The target is a bacterial protein, the HicB-like antitoxin of toxin-antitoxin system domain-containing protein.

Target sequence: MKKYLVVIEKTATGYSAYSPDLEGCIATGKTRDEVEREMQEAIEFHLEGIARNGDPIPEPRTYSRYVEIPLG

Starting nanobody, numbered sequentially along the chain: QVQLVESGGGLVQPGGSLRLSCAASGFILHEYLMTWVRQAPGKGPEWIATIFVSGYPQYADSTKGRFTISRDNAKNTLYLQMTSLKPEDTALYYCAREEGYSHYAGSGAYRGPGTQVTVSS

Here is the predicted structure of the unmutated complex.
Amino acid sequence: MKKYLVVIEKTATGYSAYSPDLEGCIATGKTRDEVEREMQEAIEFHLEGIARNGDPIPEPRTYSRYVEIPLG
Amino acid sequence: QVQLVESGGGLVQPGGSLRLSCAASGFILHEYLMTWVRQAPGKGPEWIATIFVSGYPQYADSTKGRFTISRDNAKNTLYLQMTSLKPEDTALYYCAREEGYSHYAGSGAYRGPGTQVTVSS
């Protein structure tokens, strides 16, 4: 089971999501729970499309970390 | 009344450059995912590039390295800078505001009418 990093951003109407490893794979949703579900489906669909075209499945290459900064 | 109006298309020789503009009204452009899509005669729509709220861009392989997506928040305008143009870049180019429950970049509910780019000697 592969793990792709998902980045979620707040938008004017809710949230959007992308993965740095999967170009063109996006989702939007009104809530964080919704966009996470939509992104799961978007990634699955995106990878099926890549495989159907006979292209190699992109390997997950990104991760994220929060860094604490003592600035007030 | 959300509107998107593209401009900057035209006839250009191979190797040339164009900058497309997409003027947005009725919403604040940098608060949404914005996408460029093109459609050549007899072909389906092709995703070109997306810019995220943070400013992070993604590009299709077919145009990577030649096209650059950007925006000017003060002018509420999206741009596509195109260089090293080829005849196969001939298409109707349009911008779209991504929204709804889309699984494809460029399938958003709001798009402009497009601007024609023709690359021919």
């Amino acid at each position: 089971m592969k793990k792709y990093l998902v980045v979620i951003e707040k938008t004017a109407t809710g949230y959007s999501a992308y993965s740095p490893d999967l170009e063109g794979c996006i989702a939007t949703g009104k809530t964080r729970d919704e966009v996470e579900r939509e992104m799961q489906e978007a990634i699955e669909f995106h990878l099926e499309g890549i495989a159907r075209n006979g292209d190699p499945i992109p390997e997950p290459r990104t991760y994220s970390r929060y860094v604490e900064i003592p600035l007030g | 009344q959300v509107q998107l109006v593209e401009s900057g298309g035209g006839l250009v020789q191979p190797g040339g450059s164009l900058r497309l503009s997409c003027a947005a009204s009725g919403f604040i452009l940098h608060e949404y995912l914005m996408t460029w899509v093109r459609q050549a005669p007899g072909k389906g729509p092709e995703w070109i590039a997306t810019i995220f709220v943070s400013g992070y861009p993604q590009y299709a392989d077919s145009t990577k390295g030649r096209f650059t997506i950007s925006r000017d928040n003060a002018k509420n305008t999206l741009y596509l800078q195109m260089t090293s143009l080829k005849p196969e870049d001939t298409a109707l180019y349009y911008c779209a505001r991504e929204e709804g429950y889309s699984h494809y970049a460029g399938s958003g509910a709001y798009r402009g009418p497009g601007t024609q780019v023709t690359v021919s000697s």

Nothing here has been measured: all structures and effects on binding are computed predictions.

Does p.Ser54Phe/p.Glu98His/p.His103Tyr in the nanobody leave binding unchanged? No, predicted binding goes down, so the starting design remains the parent sequence, the best so far and the basis for the next round. In it, Ser54 in CDR2 hydrogen-bonds to target Glu9, while in CDR3, Glu98 rests on target Ile26 and His103 on target Glu41 and Ala42. The variant cannot be placed reliably, so its contacts are unknown.

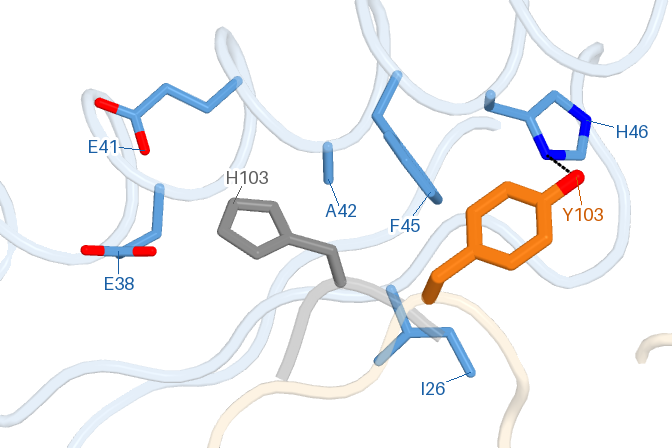
The p.His103Tyr site, with the old side chain in gray, the new one in orange and target residues, including Glu41 and Ala42, in blue. The close-ups each come from a single predicted structure, whose polar contacts are dashed; the text goes by what most predictions agree on, which may be fewer bonds.

Would p.Glu31Tyr/p.Ser54Arg hurt binding? Yes, binding is predicted to suffer, and the pair is dropped. In the parent sequence, Glu31 in CDR1 bonds backbone to backbone with target Ala12. Arginine at 54 might look like a natural partner for target Glu9, but no dependable pose emerges to support that pairing.

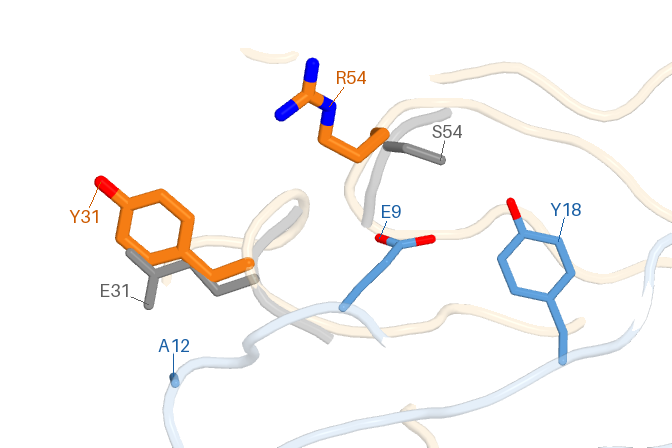
The p.Glu31Tyr/p.Ser54Arg sites with target Glu9, Ala12 and Tyr18.

Is the p.Glu98Asp/p.Ser107Asp variant going to bind worse? No, about equally in the prediction, and the parent sequence stays. The shorter Asp98 only grazes target Ile26, and position 107 has no lasting contact either way. Tyr101 also loses its packing on target Glu38, and Ala105 on target Ile26, at little apparent cost.

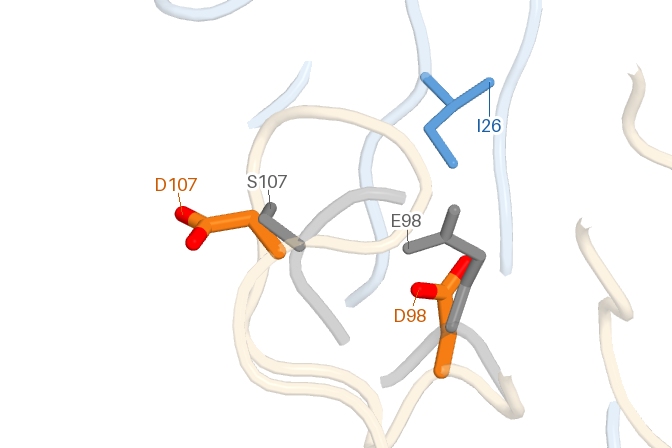
The p.Glu98Asp/p.Ser107Asp sites with target Ile26.

How does p.Glu99Asp/p.Gly106Val change binding? It greatly boosts predicted binding, and the variant becomes the parent sequence. Direct contacts hardly explain this: position 99 trades a faint touch on target Thr28 for faint touches on target Thr13 and Lys30, and 106 has no steady partner before or after.

Elsewhere, Tyr101 gains a backbone hydrogen bond to target Thr28 and Thr50 settles against target Ile26, while Glu98 and His103 lose some packing. A shorter acid and the removal of a flexible glycine may reshape CDR3, but the credit cannot be divided.

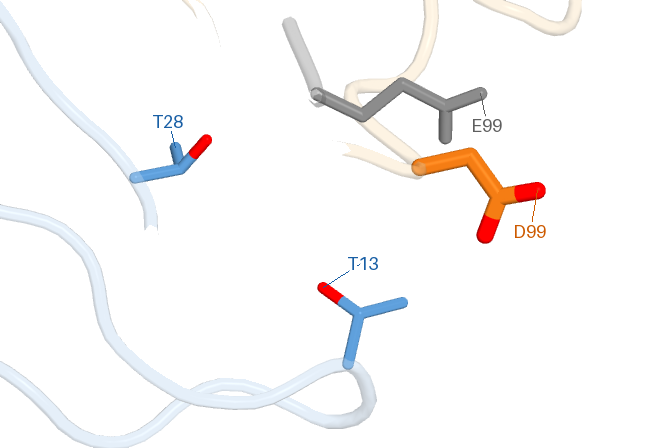
The p.Glu99Asp site with target Thr13 and Thr28.

Does p.Ala105Ser leave binding unchanged? Yes, predicted binding is about the same, and alanine is kept. Ala105 only brushes target Gly24 and Ile26, and serine makes no steady contact, so there seems to be little at stake in adding a hydroxyl here.

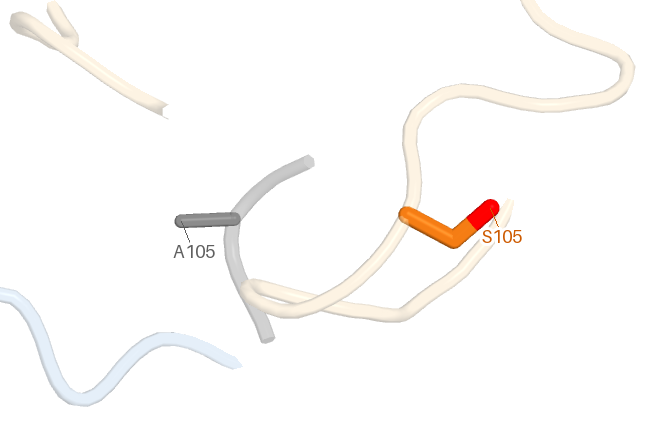
The p.Ala105Ser site, with the old binder laid onto the new pose and no target residue close enough to draw.

Does p.Pro57Thr/p.Asp99Glu hurt binding? Yes, modelled binding suffers, and neither substitution is kept. Position 57 in CDR2 skims target Glu23 with either residue. Restoring Glu99 brings back its light touch on target Thr28, and Tyr101 loses its backbone bond to that residue. This fits a role for Asp99 in arranging CDR3, although losing the proline could also account for the decline.

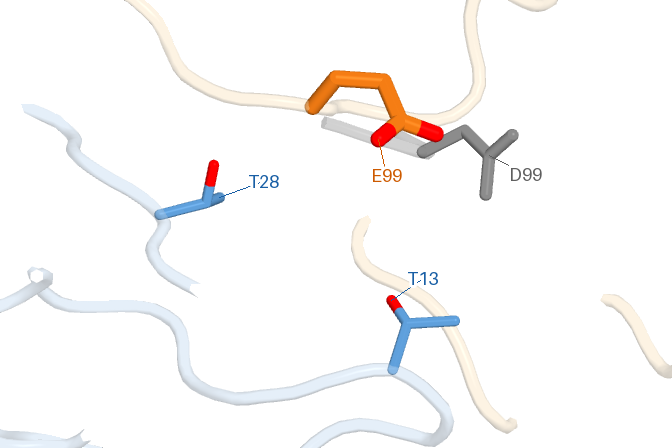
The p.Asp99Glu site with target Thr13 and Thr28.

Will p.Glu31Asp/p.Ser54Gln bind the target worse? Yes, far worse by prediction, so the parent sequence stands. Asp31 preserves the backbone bond to target Ala12. Gln54 keeps the backbone bond to target Glu9 but loses serine's second hydrogen bond, and Tyr104 comes away from target Phe45. Glutamine is polar too, but may be too long to put its donor where serine's hydroxyl sits.

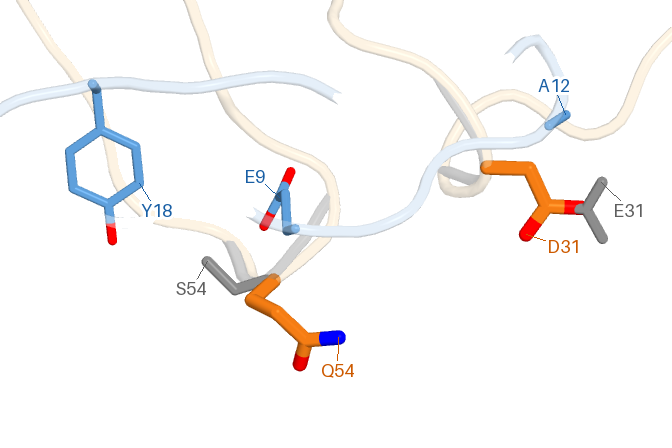
The p.Glu31Asp/p.Ser54Gln sites with target Glu9, Ala12 and Tyr18.

What does p.Ile28Thr/p.Glu98Asn/p.His103Tyr do to binding? It sharply erodes predicted binding and is discarded. Binder position 28 has no steady contact, and 98 stays at the fringe. Tyr103 actually engages more than histidine does, bonding backbone to backbone with target Ile26 and leaning on target Ala42. The contacts do not explain this loss.

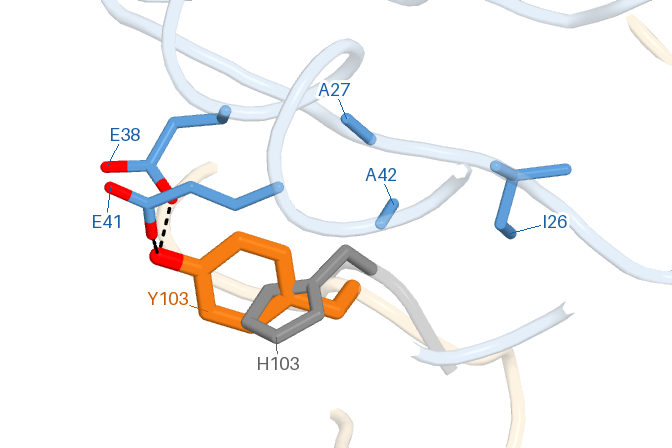
The p.His103Tyr site with target Ile26, Ala27, Glu38, Glu41 and Ala42.

Is binding the same after p.Phe52Val/p.Ala105Val? No, computed binding falls, and the parent sequence is retained. Phe52 in CDR2 lies against target Tyr18 and Ile26, whereas Val52 meets target Glu9 and Tyr18. Val105 finds no steady partner. Neighbouring residues pick up some packing, but Val53 leaves target Thr11 and Tyr101 loses its bond to target Thr28. Valine may be too small to span the hydrophobic surface that the ring covers.

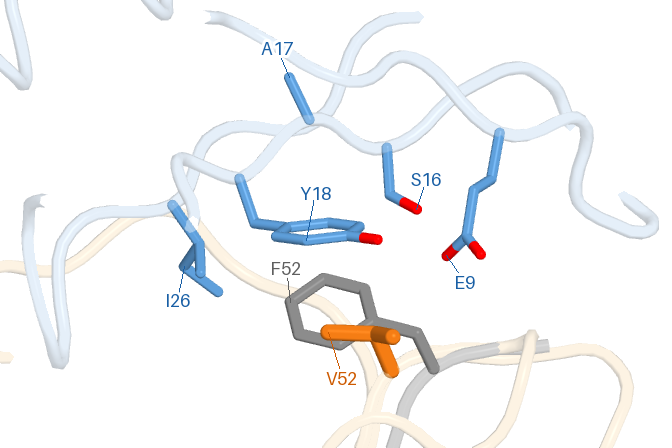
The p.Phe52Val site with target Glu9, Ser16, Tyr18 and Ile26.

Would p.Val53Phe/p.Tyr104Lys harm binding? Yes, binding is expected to suffer badly, and the pair is left behind. Val53 makes a backbone bond to target Glu9 and nestles against target Thr11, while Tyr104 meets the ring of target Phe45. With no trustworthy pose for the variant, the effect of extra bulk at 53 cannot be separated from that of lysine at 104.

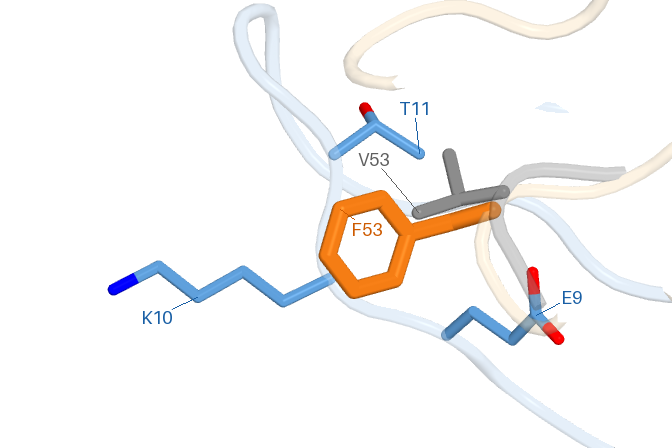
The p.Val53Phe site with target Glu9, Lys10 and Thr11.

Is p.Pro57Leu/p.Ser102Ile going to bind worse? Yes, it is predicted to, so the parent sequence holds. Leu57 loses proline's slight contact with target Glu23. In CDR3, position 102 exchanges a backbone hydrogen bond to target Thr28 for hydrophobic contact with target Ile26. Either that exchange or a looser CDR2 could be responsible.

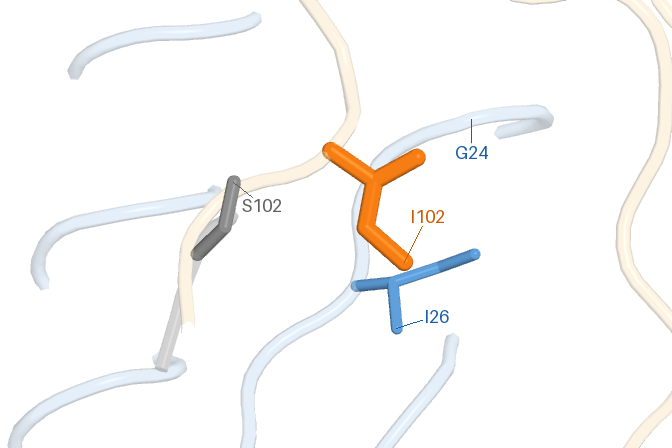
The p.Ser102Ile site with target Gly24 and Ile26, the old binder laid onto the new pose.

How does p.Tyr104Arg affect binding? It boosts predicted binding and joins the parent sequence. Tyrosine's contact with target Phe45 gives way to salt bridges with target Glu38 and Glu41, plus packing against target Glu41 and Ala42. The backbone bond to target Thr28 passes from Tyr101 to His103. This lone substitution earns the credit, probably because a long, positive side chain complements the acidic face of the target helix.

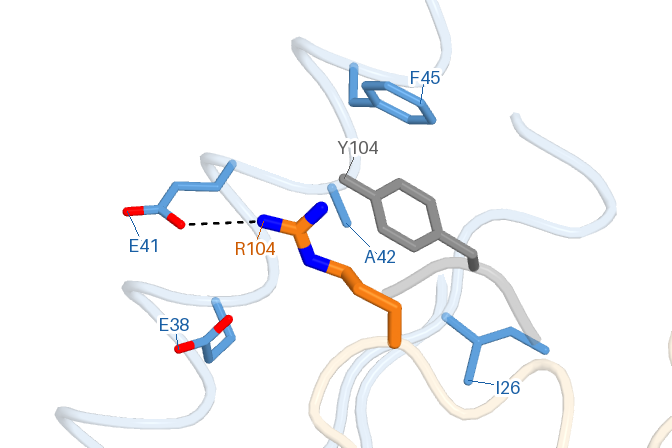
The p.Tyr104Arg site with target Glu38, Glu41, Ala42 and Phe45, the old binder laid onto the new pose.

Does p.Ser54Ile/p.Arg97Tyr/p.Ser102Thr leave binding as it is? No, predicted binding drops steeply, and none of the three is kept. Arg97 and Ser102 only lightly touch the target in the parent sequence, whereas Ser54 bonds twice to target Glu9. Isoleucine has no hydroxyl to offer, a plausible cause, but the variant's pose is too uncertain to confirm it.

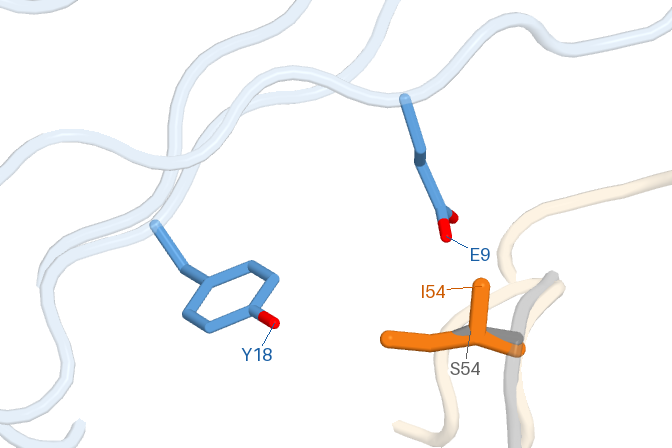
The p.Ser54Ile site with target Glu9 and Tyr18.

Does p.Tyr56Lys/p.Gln58Met cost any binding? Yes, a great deal in the prediction, and the parent sequence stays. Tyr56 lies against target Tyr18, while Gln58 hydrogen-bonds to the backbone of target Ser19 and Gly24 and rests on target Glu23. The variant has no reliable pose, but it lacks both the ring and the amide behind these CDR2 contacts.

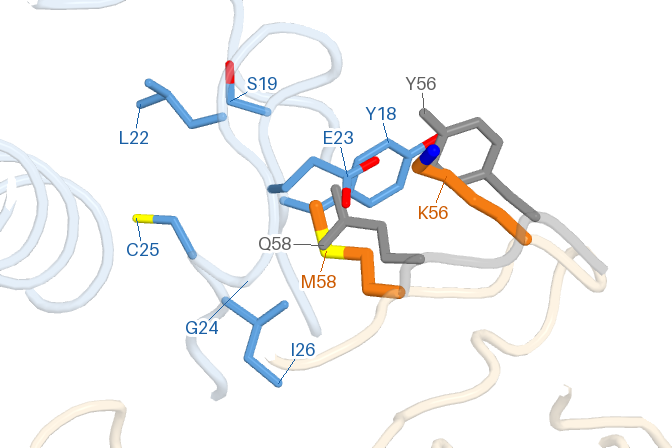
The p.Tyr56Lys/p.Gln58Met sites with target Tyr18, Ser19, Glu23 and Gly24.

Will p.Ser54Lys/p.His103Gln bind less well? Yes, its modelled binding is far weaker, and it is set aside. Despite its opposite charge, Lys54 scarcely reaches target Glu9, and both hydrogen bonds disappear. Gln103 gives up histidine's bonds to target Thr28 and its packing on target Glu34 and Glu38, leaving only glancing contacts. Both loops lose anchors, so either substitution could be costly.

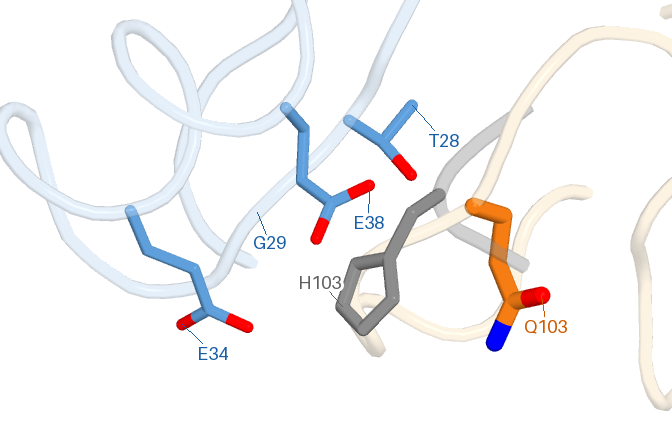
The p.His103Gln site with target Thr28, Gly29, Glu34 and Glu38.

What effect does p.Pro57Ala have on binding? It severely erodes predicted binding, so proline stays. Both residues merely skim target Glu23, and the visible losses are in CDR3: Glu98's bond to target Thr13, Tyr101's packing on target Lys30 and His103's backbone-to-backbone bond with target Thr28. Proline restricts the backbone and may hold CDR2 in a shape that seats the whole binder, which would also fit the declines with threonine and leucine here.

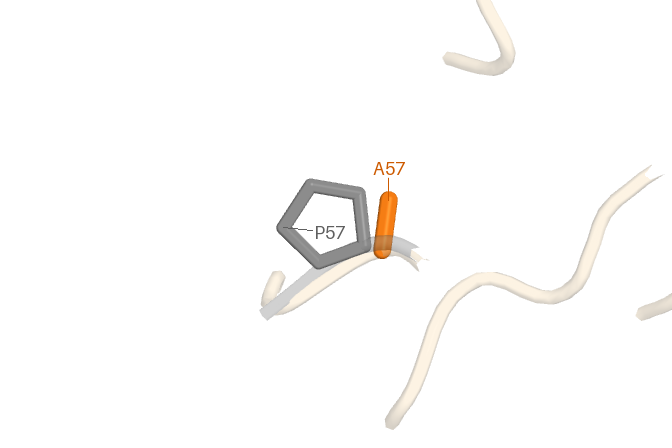
The p.Pro57Ala site, with no target residue close enough to draw.

Is binding unchanged by p.Val53Phe/p.Tyr56Phe? No, computed binding goes far down, and the pair is dropped. Phe53 retains the backbone bond to target Glu9 but loses valine's fit against target Thr11. Phe56 still meets target Tyr18 and adds target Pro20. Other contacts form, but Glu98 loses its bond to target Thr13. Both variants carrying Phe53 fare badly, suggesting that a large ring is unwelcome, though neither isolates it.

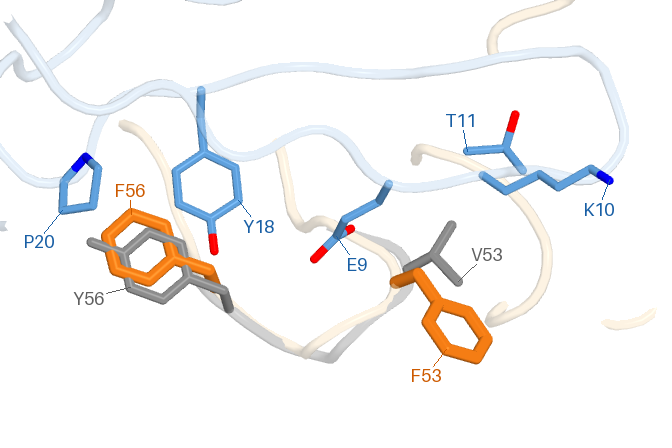
The p.Val53Phe/p.Tyr56Phe sites with target Glu9, Thr11, Tyr18 and Pro20.

Would p.Glu98Asp/p.Gly100Ser/p.Ser102Thr hurt binding? No, it is predicted to help, and all three enter the parent sequence. Asp98 keeps the hydrogen bond to target Thr13 and now packs against it too. Ser100 rests on target Ile26, where glycine offers only faint contacts nearby, and position 102 shifts its light touch from target Thr28 to target Gly24 and Ile26.

His103 gains packing on target Glu41 and Ala42 while losing its backbone-to-backbone bond with target Thr28. The loop seems to resettle as a unit, and no one substitution can claim the gain.

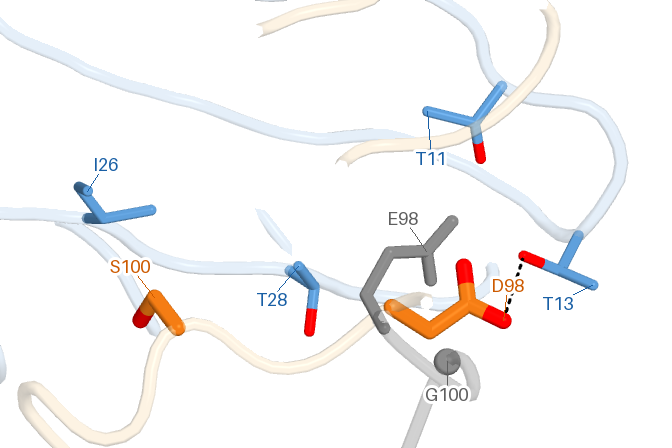
The p.Glu98Asp/p.Gly100Ser sites with target Thr11, Thr13, Ile26 and Thr28.

Is the p.Gln58Phe variant going to bind worse? Yes, far worse according to the prediction, and glutamine is retained. The ring lies against target Tyr18, Glu23 and Ile26 but cannot make the hydrogen bonds to the backbone of target Ser19 and Gly24. Asp98 also loses its packing on target Thr13. Extra hydrophobic contact apparently cannot replace those polar bonds, consistent with the earlier methionine variant.

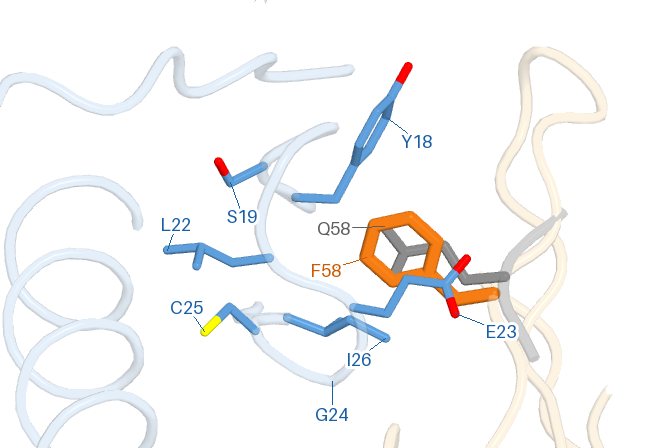
The p.Gln58Phe site with target Tyr18, Ser19, Glu23, Gly24 and Ile26.

The best design overall is p.Glu98Asp/p.Glu99Asp/p.Gly100Ser/p.Ser102Thr/p.Tyr104Arg/p.Gly106Val. All its substitutions lie in CDR3, its interface is confidently modelled, and it is predicted to bind far better than the starting nanobody.

Final sequence: QVQLVESGGGLVQPGGSLRLSCAASGFILHEYLMTWVRQAPGKGPEWIATIFVSGYPQYADSTKGRFTISRDNAKNTLYLQMTSLKPEDTALYYCARDDSYTHRAVSGAYRGPGTQVTVSS

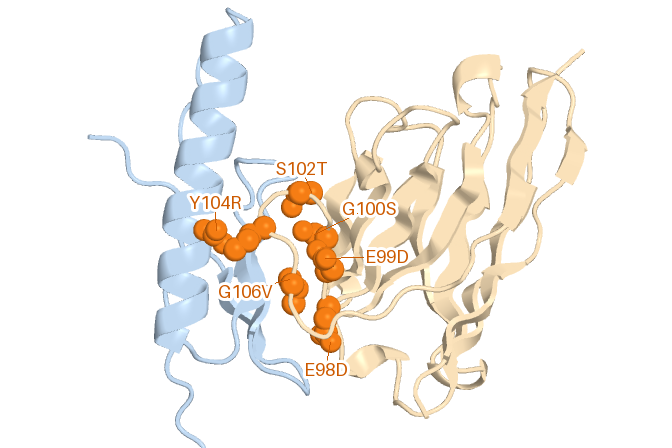
The final complex, with the target in pale blue, the binder in pale orange and side chains that differ from the start as orange spheres.

For this target, the predictions favor keeping CDR2 intact. The clearest cases are a rigid Pro57 and the amide of Gln58, which bonds to the backbone of a target loop. Combined substitutions also point to a small hydroxyl at 54 for target Glu9, a compact Val53 against target Thr11, and aromatic rings at 52 and 56 around target Tyr18. Around this core, binder Glu31, Tyr32 and Leu33 meet target Ala12, Thr13 and Ser16, binder Trp47 and Thr50 cover target Ile26, and binder Tyr59 and Lys64 engage target Glu23.

In CDR3, the predictions favor arginine at 104 facing target Glu38 and Glu41, with histidine retained at 103. They also favor two groups whose members are not separated: Asp99 with Val106, and the short polar set of Asp98, Ser100 and Thr102. They argue against larger residues at 53 or 54, even positive ones beside target Glu9, against removing Pro57, and against trading Gln58's hydrogen bonds for hydrophobic bulk.